# Reshaping a nanobody against a T9SS sorting domain

A phenylalanine in a short helix, flanked by an aspartate and an asparagine, is the landmark of this site. It belongs to a T9SS type A sorting domain-containing protein from Mangrovimonas sp., and the binder is a 113-residue nanobody. Every structure and binding effect described here is computed, and none is measured.

Target sequence: MKIKCYYQNQELTVSSQNTITAIHIYDLNGKVFYAIEPKKNNLTISLIDFNMASSVYIVKVQTQQGNFYKKFFVDKRFN

Starting nanobody: EVQLVESGGGVVQPGGSLRLSCVASRITFSIGMLAWYRQTPGNQRDWLATIIVPSNTNYADSVKGRFTVSRDNAKNTVYLQMNSLRPEDTALYYCRDGVSSYWGQGTLVTVSS

Backbone model:
């Protein structure tokens, strides 16, 4: 399972050899902040319109072959 | 290819209510986030409200308590319920999601006595 996931320039980019079946973003309390079922191998999500608080978030990338988790930092000052 | 279409605008009196719709067409996945904006001539678009699946909502101070955003997943539609409308709410209203990068035609709301 090869997944590339990074947050840069207010965009979360995800690519996977397997079809991405779901992406969840959690806050630090474990509450689901965002959920989408893209059914694609590649997706870029712009977070500029989300009006997120500055904090660390966790992205879960779900595929048919397993799940991938990553922490990323959102800085509201750079929206 | 994703296309968002705004509708539901019209002419209402001050204090009235109106519900706007944003429908995603030609989309192969559910909408994860949708934001509403409005624009008056000669000005930049102002952010009003965002709904993020599953139920997270945020509002600009100028509309908090008067506007409510909601979602109908079966119709792939997001609504903006506007209550207690004021003349300063007169504007062209737009919706956007976090995946699409273009603006639609918008839907015009006119609040006049």
């Amino acid at each position: 399972m090869k997944i590339k996931c990074y947050y840069q320039n207010q965009e979360l980019t995800v690519s996977s050899q397997n079809t991405i079946t779901a992406i969840h973003i959690y806050d630090l309390n474990g509450k689901v902040f965002y959920a989408i079922e893209p059914k694609k191998n590649n997706l870029t999500i712009s977070l500029i319109d989300f009006n997120m608080a500055s904090s660390v978030y966790i992205v879960k990338v779900q595929t048919q072959q397993g799940n991938f988790y990553k922490k990323f930092f959102v800085d509201k000052r750079f929206n | 290819e994703v296309q968002l279409v705004e509708s539901g605008g019209g002419v209402v009196q001050p204090g009235g209510s109106l519900r706007l719709s944003c429908v995603a067409s030609r989309i192969t996945f559910s909408i994860g986030m949708l934001a509403w904006y409005r624009q008056t001539p000669g000005n930049q678009r102002d952010w009003l409200a965002t709904i993020i699946v599953p139920s997270n909502t945020n509002y600009a101070d100028s509309v908090k308590g008067r506007f409510t955003v909601s979602r109908d997943n079966a119709k792939n539609t997001v609504y903006l319920q506007m209550n207690s409308l004021r003349p300063e709410d007169t504007a062209l209203y737009y919706c956007r999601d976090g995946v699409s990068s273009y603006w639609g035609q918008g839907t015009l709301v006119t609040v006049s006595s």

Nanobody numbering runs sequentially along the chain. Each round makes replacements in the incumbent, the best design so far, and is judged against it.

## Round 1: Met33Arg and Val53Ile

Met33Arg in CDR1, with Val53Ile in CDR2, is predicted to impair binding. The first adds a positive charge and the second a little hydrophobic bulk. Neither the starting design nor the variant docks reliably, so contacts cannot explain the result.

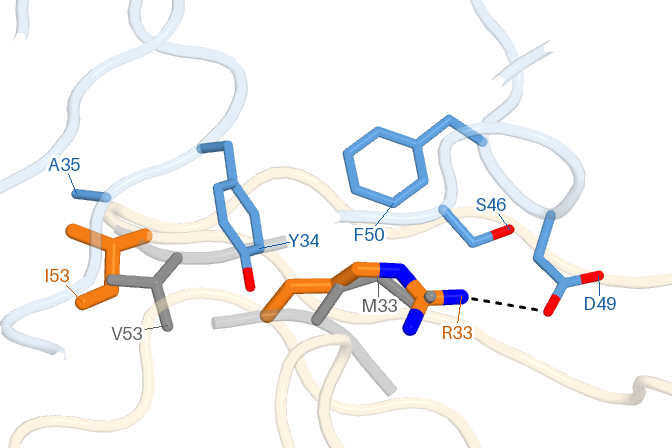
Met33Arg and Val53Ile with target Tyr34, Asp49 and Phe50, showing old side chains in gray, new ones in orange and target residues in blue. Here and below, any dashes link polar atoms that lie close in one sampled model; only those that persist from model to model count as bonds in the text.

## Round 2: Phe29Met and Gly98Leu

Combining Phe29Met in CDR1 and Gly98Leu in CDR3 is computed to be unfavorable. A ring becomes a flexible chain and a glycine acquires a bulky side chain, but the placement remains too uncertain to blame either.

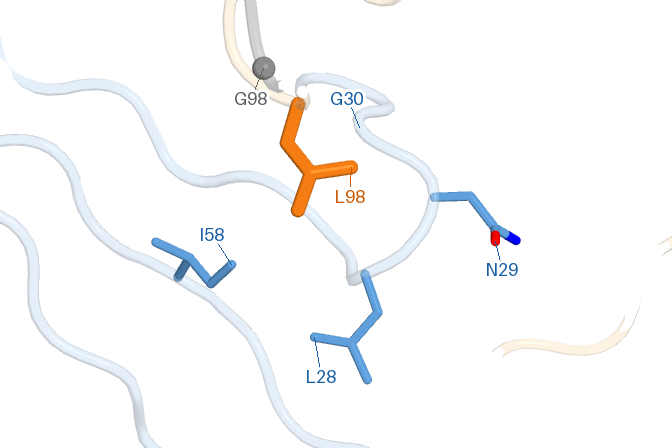
Gly98Leu with target Leu28, Asn29, Gly30 and Ile58, the old binder overlaid on the new pose.

## Round 3: Thr28Glu and Phe29Trp

The CDR1 pair Thr28Glu and Phe29Trp underperforms in silico. An added negative charge and a larger ring still yield no dependable complex to interpret, and the starting design stays.

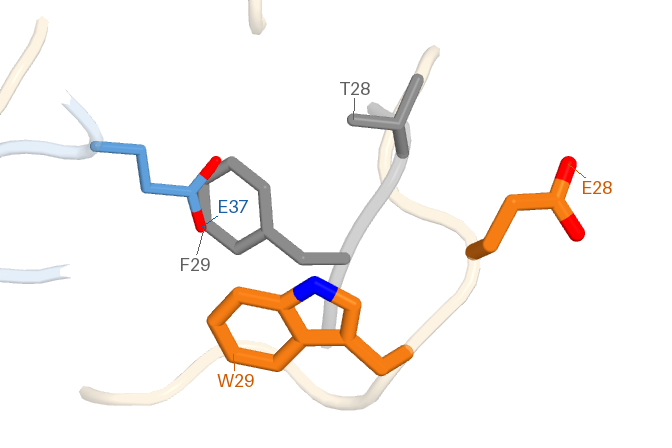
Thr28Glu and Phe29Trp with target Glu37, the old binder overlaid on the new pose.

## Round 4: Thr50Asn and Asn58Arg

Together, Thr50Asn and Asn58Arg in CDR2 are predicted to improve binding. A credible pose now emerges. Binder Asn50 hydrogen-bonds to the backbone of target Phe50, while binder Arg58 reaches the backbone of both Phe50 and Asn51.

Backbone carbonyls at the end of a helix often lack partners, so these donors plausibly anchor the nanobody there. The round cannot divide the credit, and both replacements enter the incumbent.

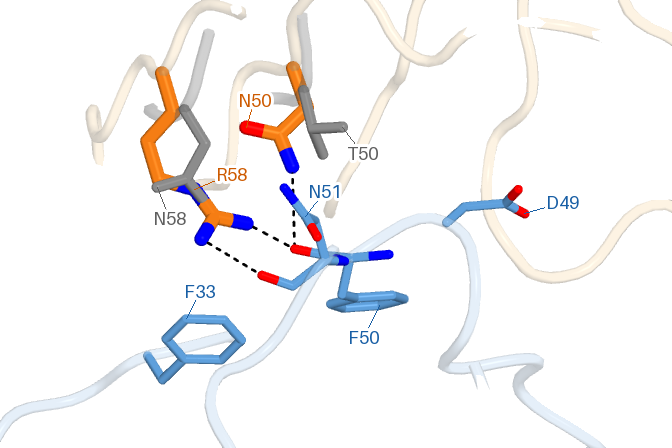
Thr50Asn and Asn58Arg with target Phe33, Asp49, Phe50 and Asn51.

## Round 5: Phe29Tyr and Arg96Pro

Phe29Tyr in CDR1, paired with Arg96Pro in CDR3, is predicted to weaken binding greatly. In the incumbent, Phe29 rests against target Ile36, Pro38 and Lys40, and Arg96 forms a salt bridge with target Asp49. The variant has no reliable placement. Proline removes the charge and constrains the backbone, making it the likelier culprit, though the tyrosine cannot be cleared.

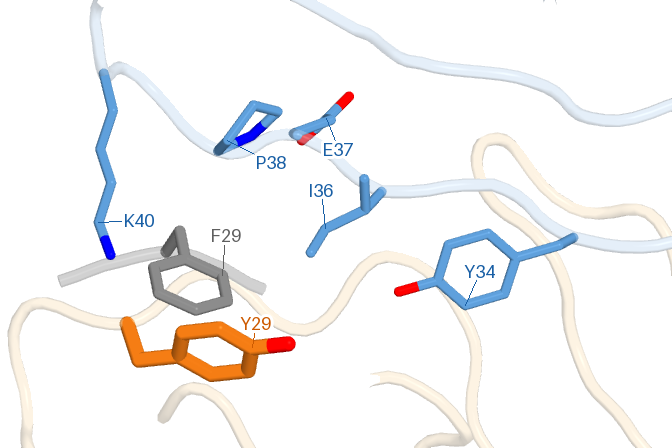
Phe29Tyr with target Ile36, Pro38 and Lys40.

## Round 6: Ala35Val

Ala35Val in CDR1 is computed to be strongly unfavorable. The binder's alanine only grazes target Asp49, yet with valine the pose becomes uncertain. A light contact need not mean spare room, and the branched side chain probably crowds this spot.

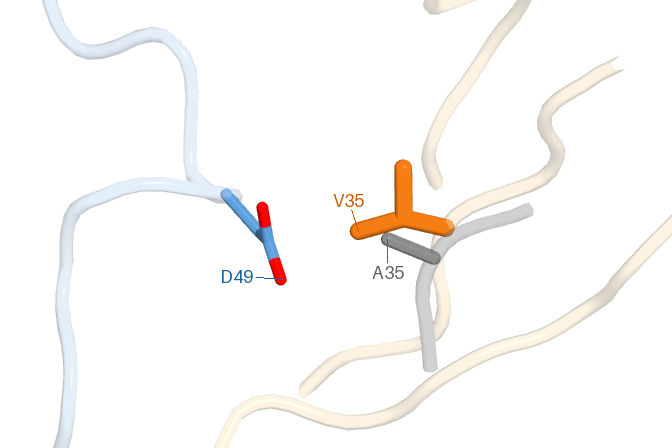
Ala35Val with target Asp49.

## Round 7: Ser30Ala and Val99Leu

With Ser30Ala in CDR1 and Val99Leu in CDR3, the design outperforms the incumbent in silico by a wide margin. Binder Ser30 had hydrogen-bonded to the backbone of target Glu37, whereas alanine merely brushes Ile36. Binder Val99 had skimmed target Leu43 and Thr44, whereas leucine settles against Leu43 and Ile45.

Leucine's longer reach into this hydrophobic patch is an attractive explanation, although it is not tested alone. Both replacements are kept.

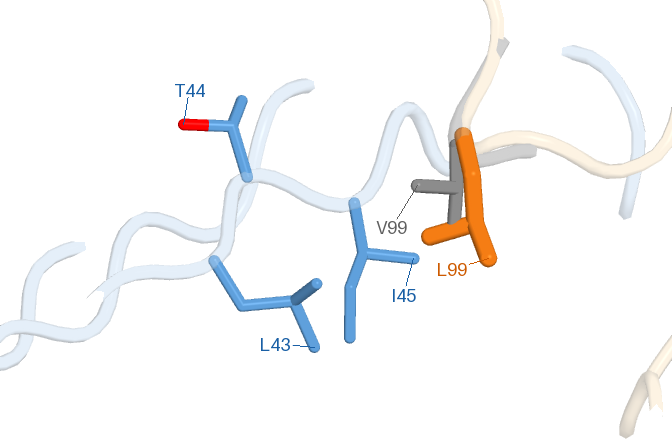
Val99Leu with target Leu43, Thr44 and Ile45.

## Round 8: Ile52Leu and Gly98Gln

A large impairment of binding is predicted for Ile52Leu in CDR2 with Gly98Gln in CDR3. Binder Ile52 had nestled against target Phe33 and Tyr34, and Gly98 had made a main-chain hydrogen bond with the backbone of target Ser46. The variant no longer docks convincingly. Either altered branching at 52 or added bulk at 98 could be responsible.

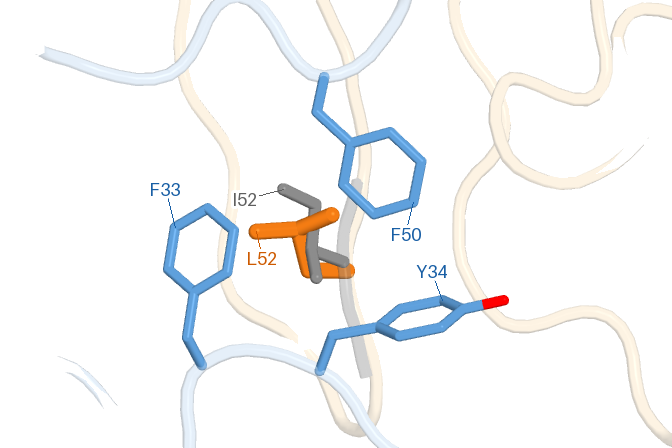
Ile52Leu with target Phe33, Tyr34 and Phe50, the variant overlaid on the earlier pose.

## Round 9: Val53Asp

Val53Asp in CDR2 underperforms badly in silico. The valine sits lightly against target Phe33, Tyr34 and Ala35, and aspartate leaves the complex ill defined. Bringing a carboxylate to this largely nonpolar strand may cost hydration without supplying a compensating partner.

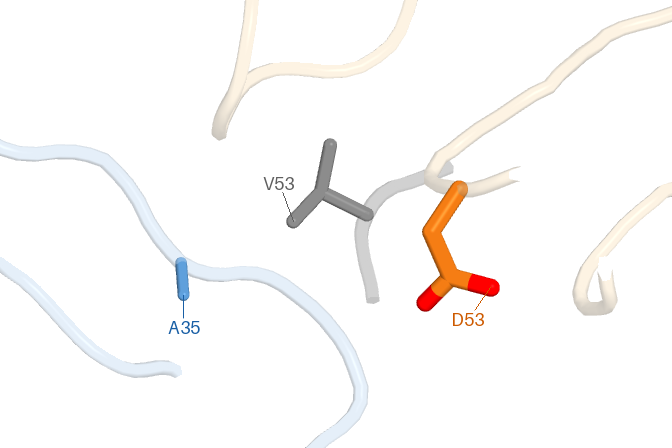
Val53Asp with target Ala35, the variant overlaid on the earlier pose.

## Round 10: Arg58Leu

On its own, Arg58Leu is predicted to weaken binding severely. Leucine cannot reproduce the arginine's hydrogen bonds to the backbone of target Phe50 and Asn51, and the pose is no longer trustworthy. This single replacement suggests that the arginine's polar tip matters.

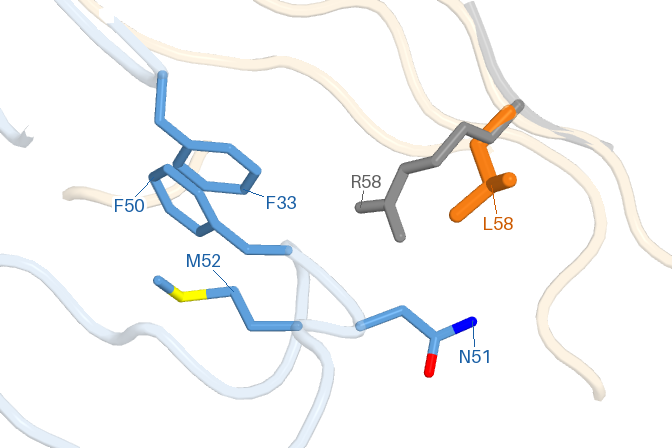
Arg58Leu with target Phe33, Phe50 and Asn51, the variant overlaid on the earlier pose.

## Round 11: Arg58Asn and Leu99Val

Restoring two starting residues through Arg58Asn and Leu99Val is computed to be highly unfavorable. Binder Asn58 makes no persistent contact where arginine had reached the target backbone. Val99 retains target Leu43 but loses Ile45. Both side chains appear too short, though their separate costs are unknown.

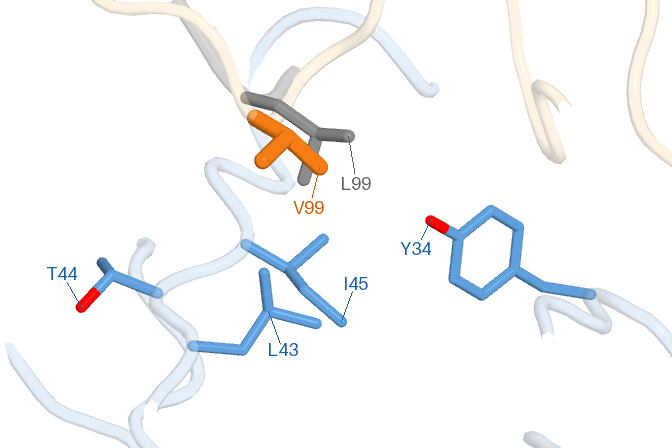
Leu99Val with target Leu43, Thr44 and Ile45.

## Round 12: Gly98Thr

Gly98Thr is predicted to impair binding sharply. The glycine's backbone had paired with that of target Ser46, and with threonine no dependable pose remains. Glycine probably permits a close approach or a backbone conformation that larger residues disfavor. That would also fit the leucine and glutamine variants, although each carried a second replacement.

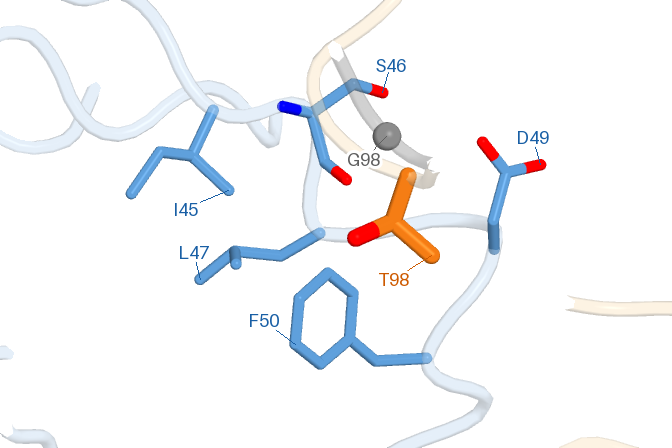
Gly98Thr with target Ser46, Asp49 and Phe50, the variant overlaid on the earlier pose.

## Round 13: Phe29Leu and Arg58Tyr

The variant carrying Phe29Leu and Arg58Tyr heavily underperforms in silico. Binder Phe29 had lain against target Ile36, Glu37 and Pro38, while Arg58 held the backbone of Phe50 and Asn51. Neither new side chain can be placed with confidence. Losing the arginine could suffice, so this says little about leucine at 29.

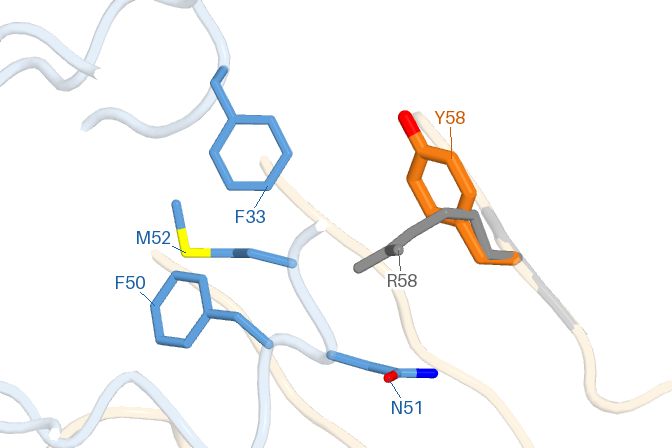
Arg58Tyr with target Phe33, Phe50 and Asn51, the variant overlaid on the earlier pose.

## Round 14: Pro54Ile

For Pro54Ile in CDR2, the computed effect is very unfavorable. The proline makes only glancing contact with target Val32 and Phe33, which hardly explains why the docking becomes unreliable. Its ring may instead hold the loop in a useful shape.

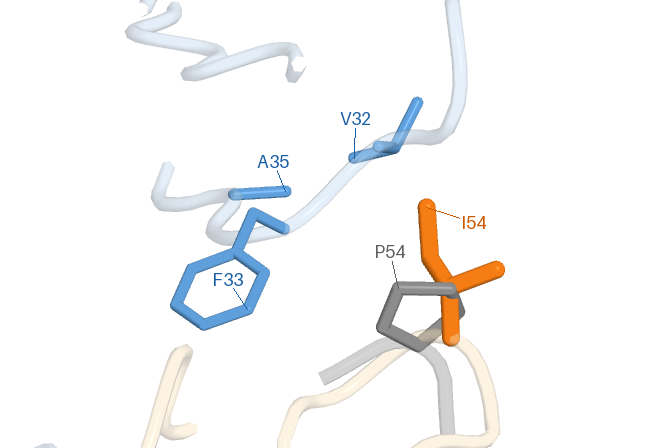
Pro54Ile with target Val32, Phe33 and Ala35.

## Round 15: Met33Thr

Met33Thr in CDR1 is predicted to strengthen binding. Methionine had leaned on target Tyr34, Asp49 and Phe50. Threonine keeps both aromatic contacts, gives up Asp49, and hydrogen-bonds to the backbone of target Ala35 through both its main chain and its side chain. A compact residue with a hydroxyl seems to let the loop pair more closely with that strand.

The neighbors adjust too. Binder Ala35 shifts from target Asp49 to Phe50, and binder Asn50 now also presses against that phenylalanine. In the framework, Tyr37 moves its hydrogen bond from the side chain of target Asp49 to its backbone, while Trp47 loses its bond to that backbone. Thr33 joins the incumbent.

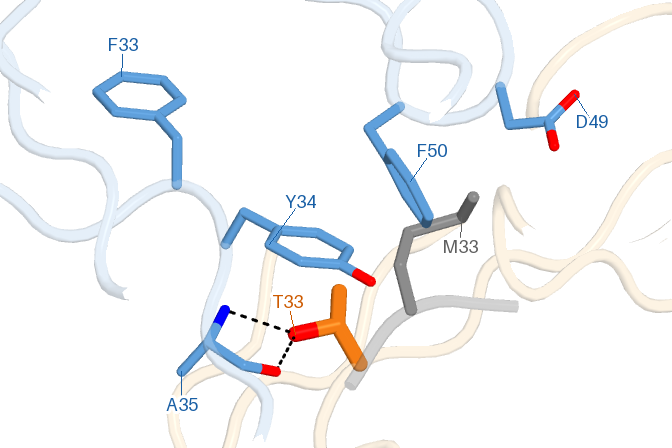
Met33Thr with target Tyr34, Ala35, Asp49 and Phe50.

## Round 16: Arg58Trp

Arg58Trp is predicted to impair binding substantially. The arginine now lies against target Phe33 and keeps its backbone bonds to Phe50 and Asn51, despite the nearby positive charge of target Lys31. Tryptophan removes that potential repulsion but yields no convincing pose. Its rigid ring presumably cannot match arginine's hydrogen-bonding geometry.

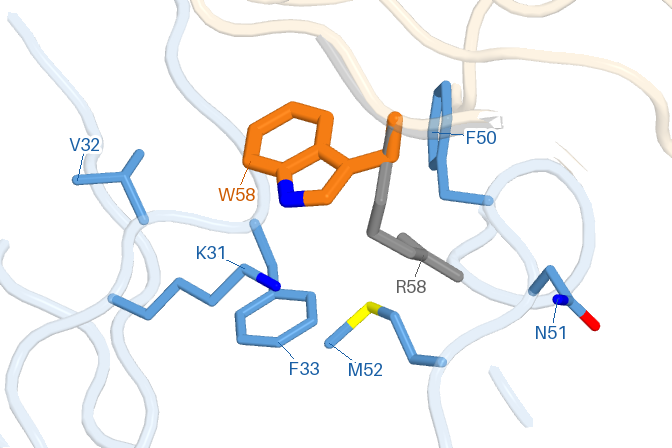
Arg58Trp with target Lys31, Phe33, Phe50 and Asn51, the variant overlaid on the earlier pose.

## Round 17: Ala30Val and Arg58Lys

Ala30Val with Arg58Lys is computed to be markedly unfavorable. Binder Ala30 had brushed target Ile36 and Glu37, while valine makes no lasting contact. Lys58 just reaches target Phe33 and lacks the arginine's backbone bonds. A new hydrogen bond from the backbone of binder Asp97 to target Tyr34 does not compensate. Positive charge alone seems insufficient at 58, although the valine may share the blame.

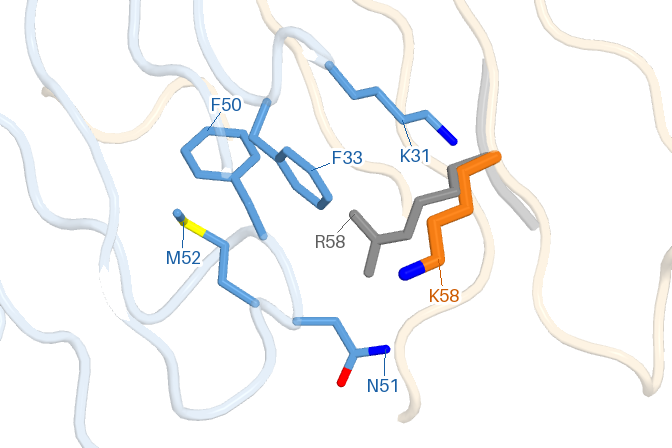
Arg58Lys with target Lys31, Phe33, Phe50 and Asn51.

## The resulting design

The best design comes from round 15 and carries Ser30Ala, Met33Thr, Thr50Asn, Asn58Arg and Val99Leu. It far outperforms the starting nanobody in silico, and its interface is predicted with confidence.

Final nanobody: EVQLVESGGGVVQPGGSLRLSCVASRITFAIGTLAWYRQTPGNQRDWLANIIVPSNTRYADSVKGRFTVSRDNAKNTVYLQMNSLRPEDTALYYCRDGLSSYWGQGTLVTVSS

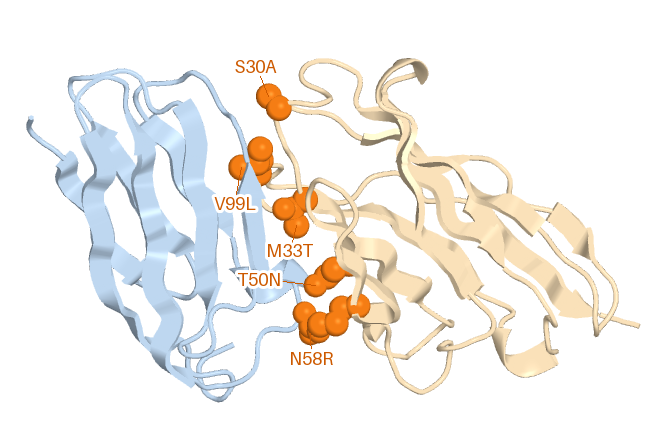
The whole final complex, with the target in pale blue, the binder in pale orange and side chains that differ from the start as orange spheres.

## What this target wants

The predictions favor a binder that combines hydrogen bonds to the target's backbone with closely fitted nonpolar contacts. Around the target helix, they favor arginine at binder position 58, whose long side chain and branched donor group reach the backbone of Phe50 and Asn51. Binder Asn50 also bonds to Phe50, and Arg96 supplies the salt bridge to Asp49, though neither is tested alone. The framework contributes as well, with Tyr37 bonding to the backbone of target Ile48 and Asp49, and Trp47 resting on Asn51.

Along the target's strands, the models favor a small hydroxyl-bearing threonine at binder position 33 to pair with target Ala35. Hydrophobic Ile52 covers target Val32 through Ala35, and Leu99, introduced alongside Ala30, spans target Leu43 and Ile45. Binder positions 35 and 98 are best kept as alanine and glycine, with the glycine's backbone bonding to target Ser46 and Asp49.

The predictions argue against replacing binder Arg58, adding bulk at 35 or 98, placing a negative charge at 53, or exchanging Pro54 for isoleucine. Even residues with only slight target contact can be costly to change in these models.